# Nanobody edits against a viral metagenome DNA methyltransferase

The target is an adenine-specific, site-specific DNA methyltransferase from a viral metagenome.

Target sequence: MKYLGGKHGIGKLIAEFISKECPPESVNGYLEPFCGSLGVFKQMTSLDYKKYIASDKQPDLIEMWKKIKNGTLHIPKHITEEQYNRLKNAKSPNAMKAIAGFGLSFGGKYFAGYAQKWAGNSGRNFLNEFKTSIDKIRPAISKSNVYFYNKSYDKYEPKNMLIYCDPPYKSTEGYSTGDFDHDLFWDTMRKWSKDNCVFVSEENAPSDFKVVWKIKKRRTLDKTSRFYKYEKIYAYQPTGQQPAKNKTIKHRKTNKSRTRKVTPR

Starting nanobody, numbered sequentially along the chain: QVKLEESGGGLVQAGGSLRLSCAASGRTDSIEIIGWFRQTPGKERELVAAIFWYVVFIHYADSVKGRFTISRDNAKSTVYLQMNSLKPEDTAVYYCAARVEGSDYDYWGPGTQVTVSS

Computed backbone of the complex, before any changes:
Amino acid sequence: MKYLGGKHGIGKLIAEFISKECPPESVNGYLEPFCGSLGVFKQMTSLDYKKYIASDKQPDLIEMWKKIKNGTLHIPKHITEEQYNRLKNAKSPNAMKAIAGFGLSFGGKYFAGYAQKWAGNSGRNFLNEFKTSIDKIRPAISKSNVYFYNKSYDKYEPKNMLIYCDPPYKSTEGYSTGDFDHDLFWDTMRKWSKDNCVFVSEENAPSDFKVVWKIKKRRTLDKTSRFYKYEKIYAYQPTGQQPAKNKTIKHRKTNKSRTRKVTPR
Amino acid sequence: QVKLEESGGGLVQAGGSLRLSCAASGRTDSIEIIGWFRQTPGKERELVAAIFWYVVFIHYADSVKGRFTISRDNAKSTVYLQMNSLKPEDTAVYYCAARVEGSDYDYWGPGTQVTVSS
């Protein structure tokens, strides 16, 4: 079961881009304030940044990640539809609510419906699939310089950080809807960009943000057609900056060993 | 493919100013970061300031923040380091270096000596 809002398919490409454009020696750490399923974050933690901060407004998600990091998360063998529905209404921060809402829901959309009900003849176990996905992420986040916070992005005043933002309002209406203030978000990105290295994933941005990276992504078709959409990263460029160089961007091709040396004499 | 040449070093009294220049030639359109580094004998070189193609953020080392300013002139393919309120601790060989697409700092100038007398 794919986890909702994940950049797992392209997370490595994004991490390679932002880390090359803002390398570890130029900043004090990495911040991802809309961390979601950690599709990008897990790729960043193998790099040489001094610290890694993941945060999200969703408290159940952060509780889950904290317990995974600390080795204290217990995943039962089974979650029934009745338990799923009770967890949907749980109010306290709850890792099991995150597991049910993200791991056991249709399309990985937060509490979009109990998916195991529809898997009865397929032999699939969505809870086990989610557990397998967590086990793959665990090594990347079990490091002493990785931190998780349940905190809205606008409560940070970051300085000298590499920051990647994937705001939650895209097609995840149940997760990202409600009171997200897009004007405040873009004003905050303008403020942060003066003291931080800031990259934003979005479909569209205000005119003072320029596309600095994009990749063509084939969209899942309906029954009758296919189409594609660009995944785009923006940076604040009010004047004097240039957008991404106009190249065919499929993937970086390297035919030789890339030995780099930083060795003055 | 990229060549870097520094100028503007020399001897200056403490509290004085110098402006270093880094002239880039060759495939300058491939440059994504220009950094100024400095090195004193027996020590590792230190990134002092960096300017980036894609973002408005400018990196400064804590030891120079507020005293040094990096800037660029795209028409001349030149990056400047304005060094004000110089201290004897700023005495070093200063290098400009470039990162091009997908690489580390692989292109370096020959360096220019800055000496700050007390």

All structures and binding effects here are predicted by computation, not measured in a laboratory.

## The CDR1 and CDR2 face

Round 1 makes Ile33Arg, Val55Leu and Val56Leu in the starting binder. Here's what they do: they sharply lower predicted affinity. In the parent, Ile33 rests on target Pro23, Val55 on target Phe199, and Val56 on target Ser193, Tyr236 and Gln241. The variant cannot be placed reliably, so contacts do not explain the loss. The starting design stays the parent.

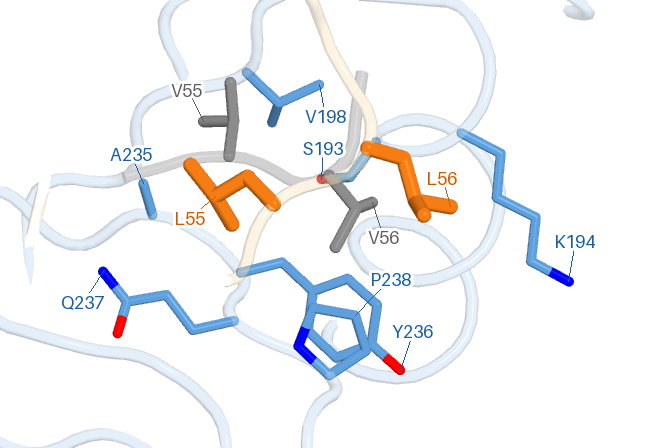
Val55Leu and Val56Leu (old side chains gray, new ones orange) are shown with target residues in blue, including Ser193 and Tyr236. Dashes in these pictures mark polar contacts in a single prediction; the description keeps to bonds found in a majority of the models.

Round 2 makes Glu32Arg, Ile33Tyr and Tyr54Arg. Basically, they push predicted binding upward. Binder Glu32 sits close to another negative charge, target Glu21, whereas Arg32 forms a salt bridge with it. Arg54 also pairs with that glutamate, while keeping the tyrosine's packing against target Phe17, Glu21 and Val212 and its backbone hydrogen bond to target Gln237. Tyr33 stays on target Pro23.

The pose shifts, pairing binder Asp104 with target Lys20 and releasing target Lys245. Better charge matching is a likely cause of the gain, though no edit is isolated. This variant becomes the parent.

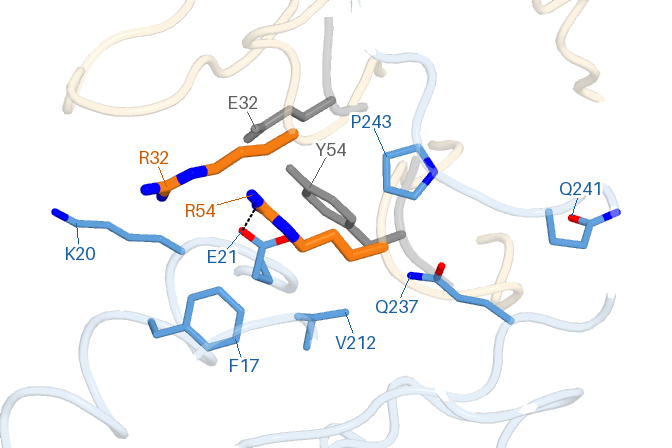
Tyr54Arg and Glu32Arg are shown with target Phe17, Lys20, Glu21 and Val212.

## CDR2 near target Asn196 and Cys197

Round 3 makes Arg32Tyr, Val55Leu and Phe57Ile. The predicted outcome, compared with the parent, is a large loss. Tyr32 gives up the salt bridge to target Glu21, and Leu55 keeps target Phe199 but leaves Cys197. Binder Phe57 spans target Val27, Asn160, Asp195, Asn196 and Cys197, of which Ile57 reaches only Asn196. Any of these changes could contribute.

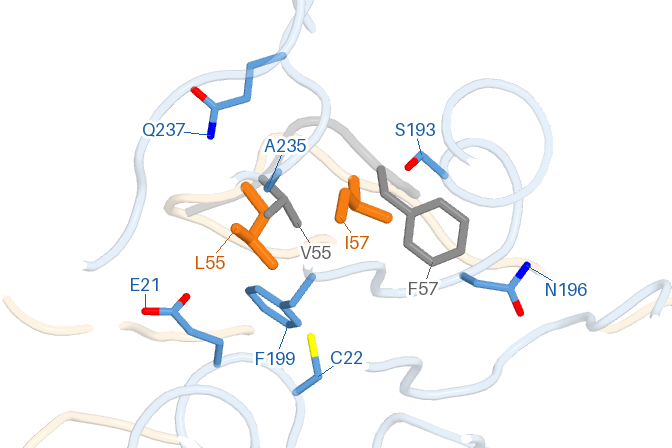
Phe57Ile and Val55Leu are shown near target Asn196 and Phe199, with the parent overlaid on the new pose.

Round 4 makes Phe57Arg alone. Here's its effect: predicted affinity falls steeply. Arg57 hydrogen-bonds to target Asn160 and the backbone of target Ser26, but its packing shrinks to target Asn196 and Cys197. Polar bonds from a flexible, charged chain apparently cannot replace a ring's broad surface.

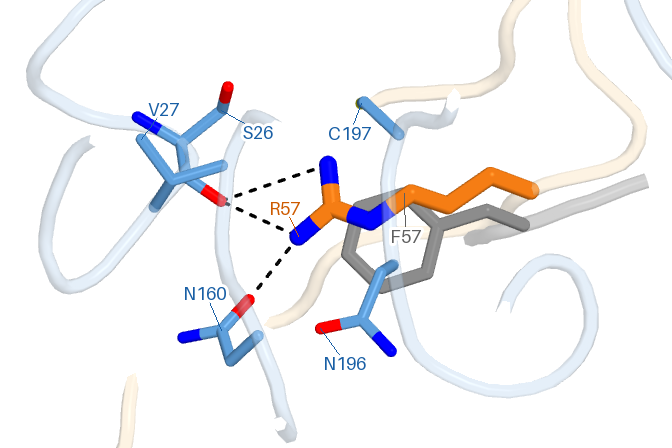
Phe57Arg is shown with target Ser26, Asn160, Asn196 and Cys197, with the parent overlaid on the new pose.

## Target Pro23 to Val27 and the interface rim

Round 5 makes Thr28Ile, Tyr33Trp and His59Asp. Basically, they drive modelled binding far downward. In the parent, Thr28 has no lasting target contact, Tyr33 lies on target Pro23, and His59 leans on target Ser26 and hydrogen-bonds to its backbone. The variant has no trustworthy pose, leaving the cause open.

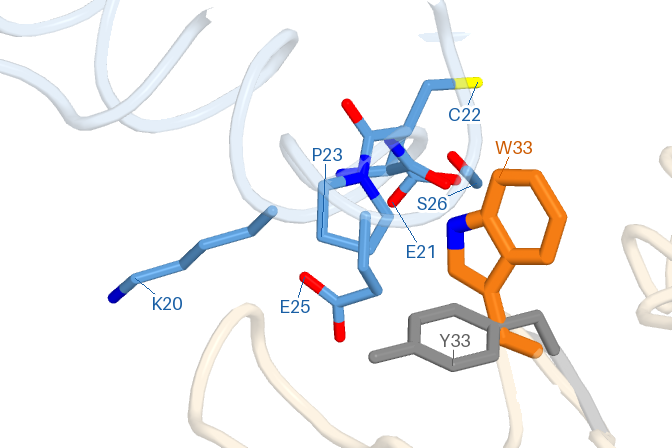
Tyr33Trp is shown near target Glu21, Pro23 and Ser26, with the variant overlaid on the parent's pose.

Round 6 makes Trp53Leu, Phe57Tyr and Asp104Ser. Against the parent, the predicted outcome is a wash. Tyr57 keeps the ring's packing and adds hydrogen bonds to target Asn160 and the backbone of target Ser26. Leu53 loses touch with target Ala244, and Ser104 drops the salt bridge to target Lys20. These changes may each be minor, or they may cancel. The parent is kept.

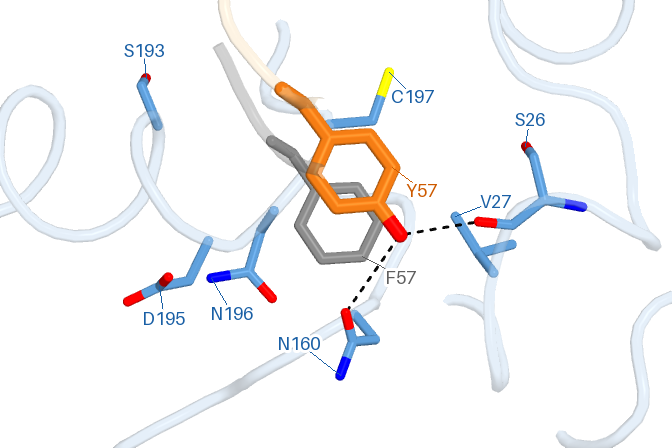
Phe57Tyr is shown with target Ser26, Val27, Asn160 and Asn196.

Round 7 makes Ile31Phe in CDR1. Here's what it does to this binder: it raises predicted affinity. Neither side chain makes lasting contact with the target, so direct contacts do not explain the gain. The pose shifts, and the larger ring might influence how the loop sits. Phe31 is carried forward into the new parent.

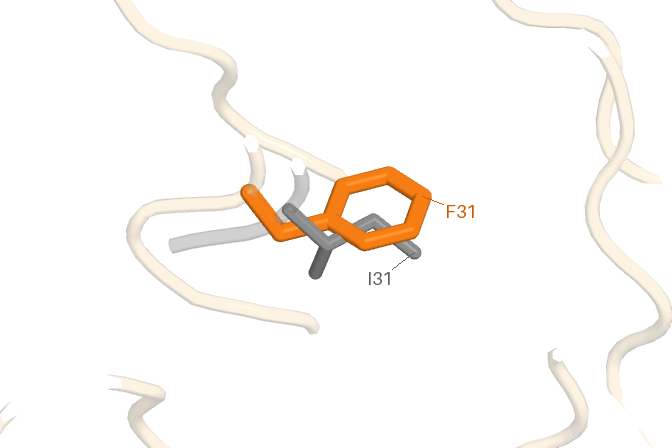
Ile31Phe is shown with no target residue near enough to draw.

Round 8 makes His59Leu. Basically, it pushes predicted binding sharply downward. Leu59 still touches target Ser26, but its nonpolar side chain cannot hydrogen-bond to that backbone, and the binder adopts a different pose. The histidine plausibly helps hold CDR2 in position.

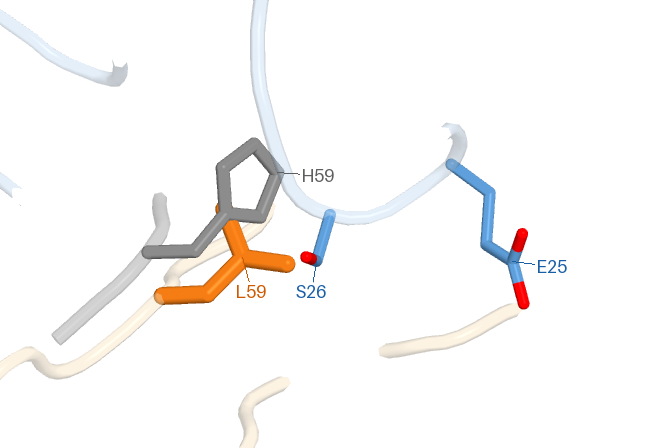
His59Leu is shown with target Glu25 and Ser26.

Round 9 makes Tyr33Val, Ile34Thr and Phe57Tyr. The computed outcome, relative to the parent, is about even. Val33 only grazes target Pro23, position 34 has no steady contact either way, and Tyr57 again adds hydrogen bonds while keeping the ring's packing. Binder Arg99 gains a salt bridge to target Glu25 as binder Asp104 loses its bridge to target Lys20, possibly an even trade. The parent stays.

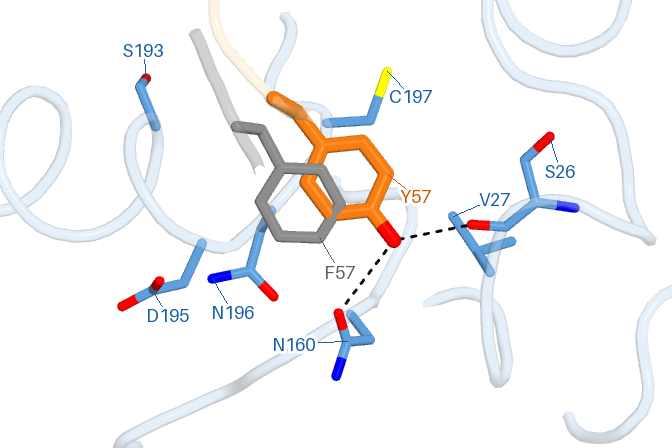
Phe57Tyr is shown among target Ser26, Asn160, Asp195 and Cys197.

## Around target Lys20 and Glu21

Round 10 makes Arg32Ala, Trp53Gln and His59Leu. Here's what they do: they greatly reduce expected affinity. Ala32 still touches target Glu21 but cannot pair with its charge, and Gln53 loses only a faint contact with target Gln237. Leu59 again lacks the hydrogen bond to target Ser26. Because His59Leu is so costly alone, the share of the other edits is unclear.

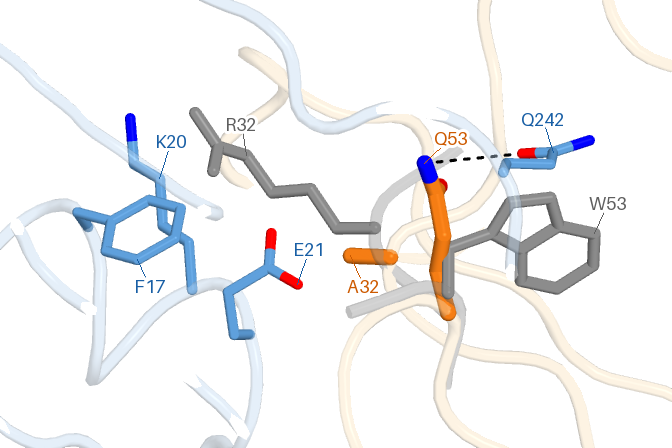
Arg32Ala and Trp53Gln are shown with target Phe17, Lys20, Glu21 and Gln242.

Round 11 makes Arg54Ser, His59Ser and Arg99Trp. Basically, they send predicted binding far downward. Ser54 trades the salt bridge with target Glu21 for a hydrogen bond and no longer reaches target Phe17. Ser59 keeps the bond to the backbone of target Ser26. Trp99 settles against target Lys20, which Arg99 only brushes, and binder Asp104 loses its bridge to that lysine. Shortening residue 54 is a plausible cause, but it is not tested alone.

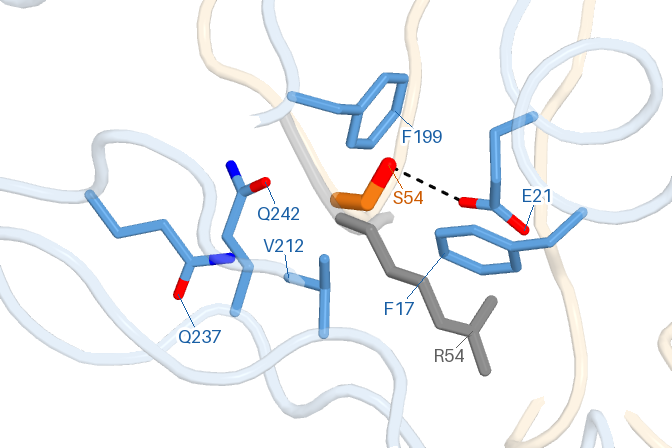
Arg54Ser is shown with target Phe17, Glu21, Val212 and Gln237.

Round 12 makes Arg32His, Phe52Arg and Arg54Tyr. With the parent as the comparison, the predicted outcome is a heavy loss. The edits remove the arginines that pair with target Glu21 and put a charge where Phe52 lies against target Glu21, Cys22 and Ser26. Either change could matter, but there is no dependable pose to inspect.

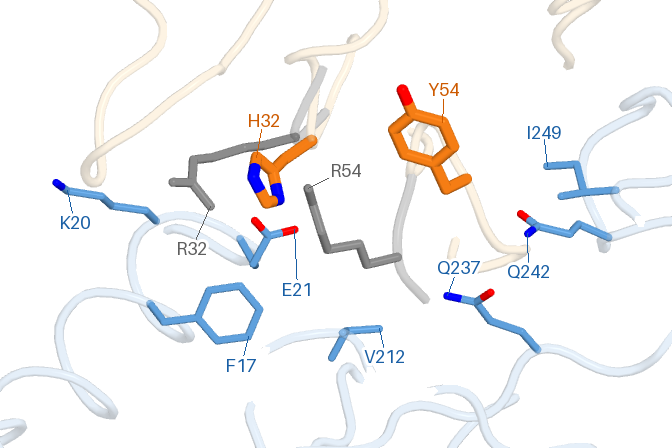
Arg54Tyr and Arg32His are shown near target Phe17, Lys20 and Glu21, with the variant overlaid on the parent's pose.

Round 13 makes Arg32Ser, Tyr33Asn and Asp104Asn. Here's their effect: they lower predicted affinity. Ser32 hydrogen-bonds to the backbone of target Lys20 but loses the salt bridge to target Glu21. Asn33 only skims target Pro23, and Asn104 lets go of target Lys20. A new bridge from binder Arg99 to target Glu25 apparently does not make up the difference.

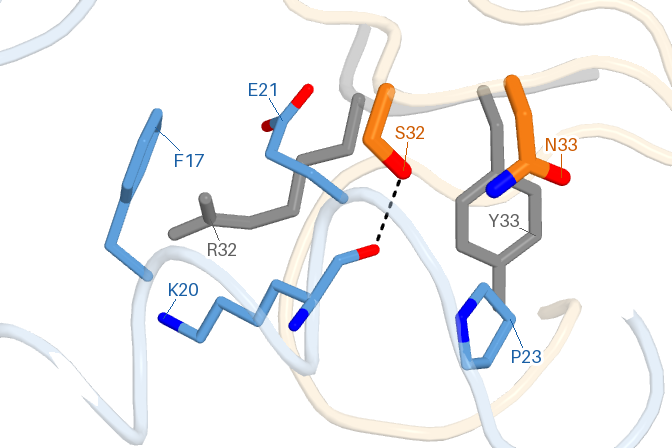
Arg32Ser and Tyr33Asn are shown with target Phe17, Lys20, Glu21 and Pro23.

## CDR2 beside target Asp195 to Cys197

Round 14 makes Phe57Leu. Basically, it pushes modelled binding steeply downward. The variant has no reliable placement, so its contacts are unknown. Leucine is still hydrophobic, which suggests that the target patch under Phe57 needs the size and flatness of a ring.

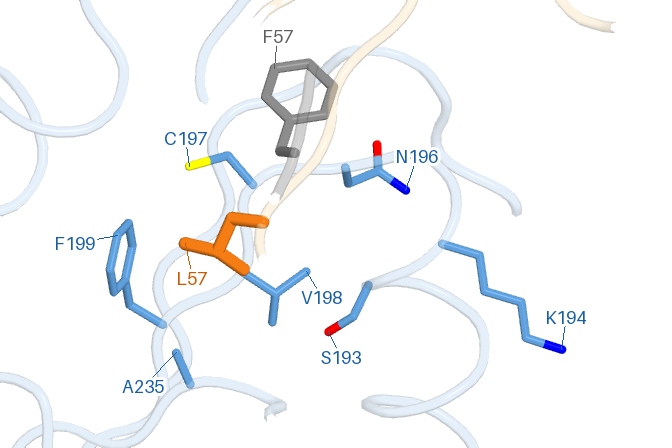
Phe57Leu is shown with target Ser193, Asn196, Cys197 and Phe199.

## The whole interface

The best design is the round 7 variant, carrying Ile31Phe, Glu32Arg, Ile33Tyr and Tyr54Arg. It is predicted to bind far better than the start, with a confidently modelled interface.

Final nanobody: QVKLEESGGGLVQAGGSLRLSCAASGRTDSFRYIGWFRQTPGKERELVAAIFWRVVFIHYADSVKGRFTISRDNAKSTVYLQMNSLKPEDTAVYYCAARVEGSDYDYWGPGTQVTVSS

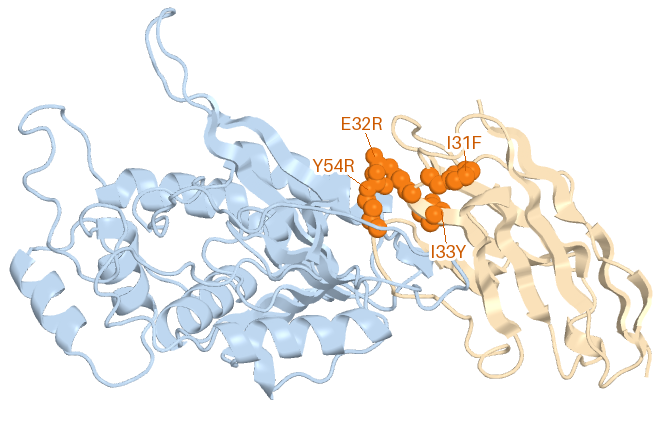
The final complex is shown with the target in pale blue, the binder in pale orange and the side chains that differ from the start as orange spheres.

The predictions favor long, positive side chains at binder positions 32 and 54, where arginines pair with target Glu21. Arg54 also covers target Phe17 and Val212. Every variant that replaces either arginine fares worse, although each carries other edits too.

Single edits give the clearest support for an aromatic ring at binder position 57, histidine at 59 against target Ser26, and phenylalanine at 31, whose benefit appears indirect. Tyrosine also seems acceptable at 57. Binder Tyr33, Phe52, Val55, Val56 and framework Leu47 supply the surrounding packing, while positions 33, 53 and 104 tolerate change in some combinations.

The predictions argue against arginine or leucine at 57 and leucine at 59. With less certainty, they also argue against an acidic residue facing target Glu21 and against enlarging the binder's valines at 55 and 56.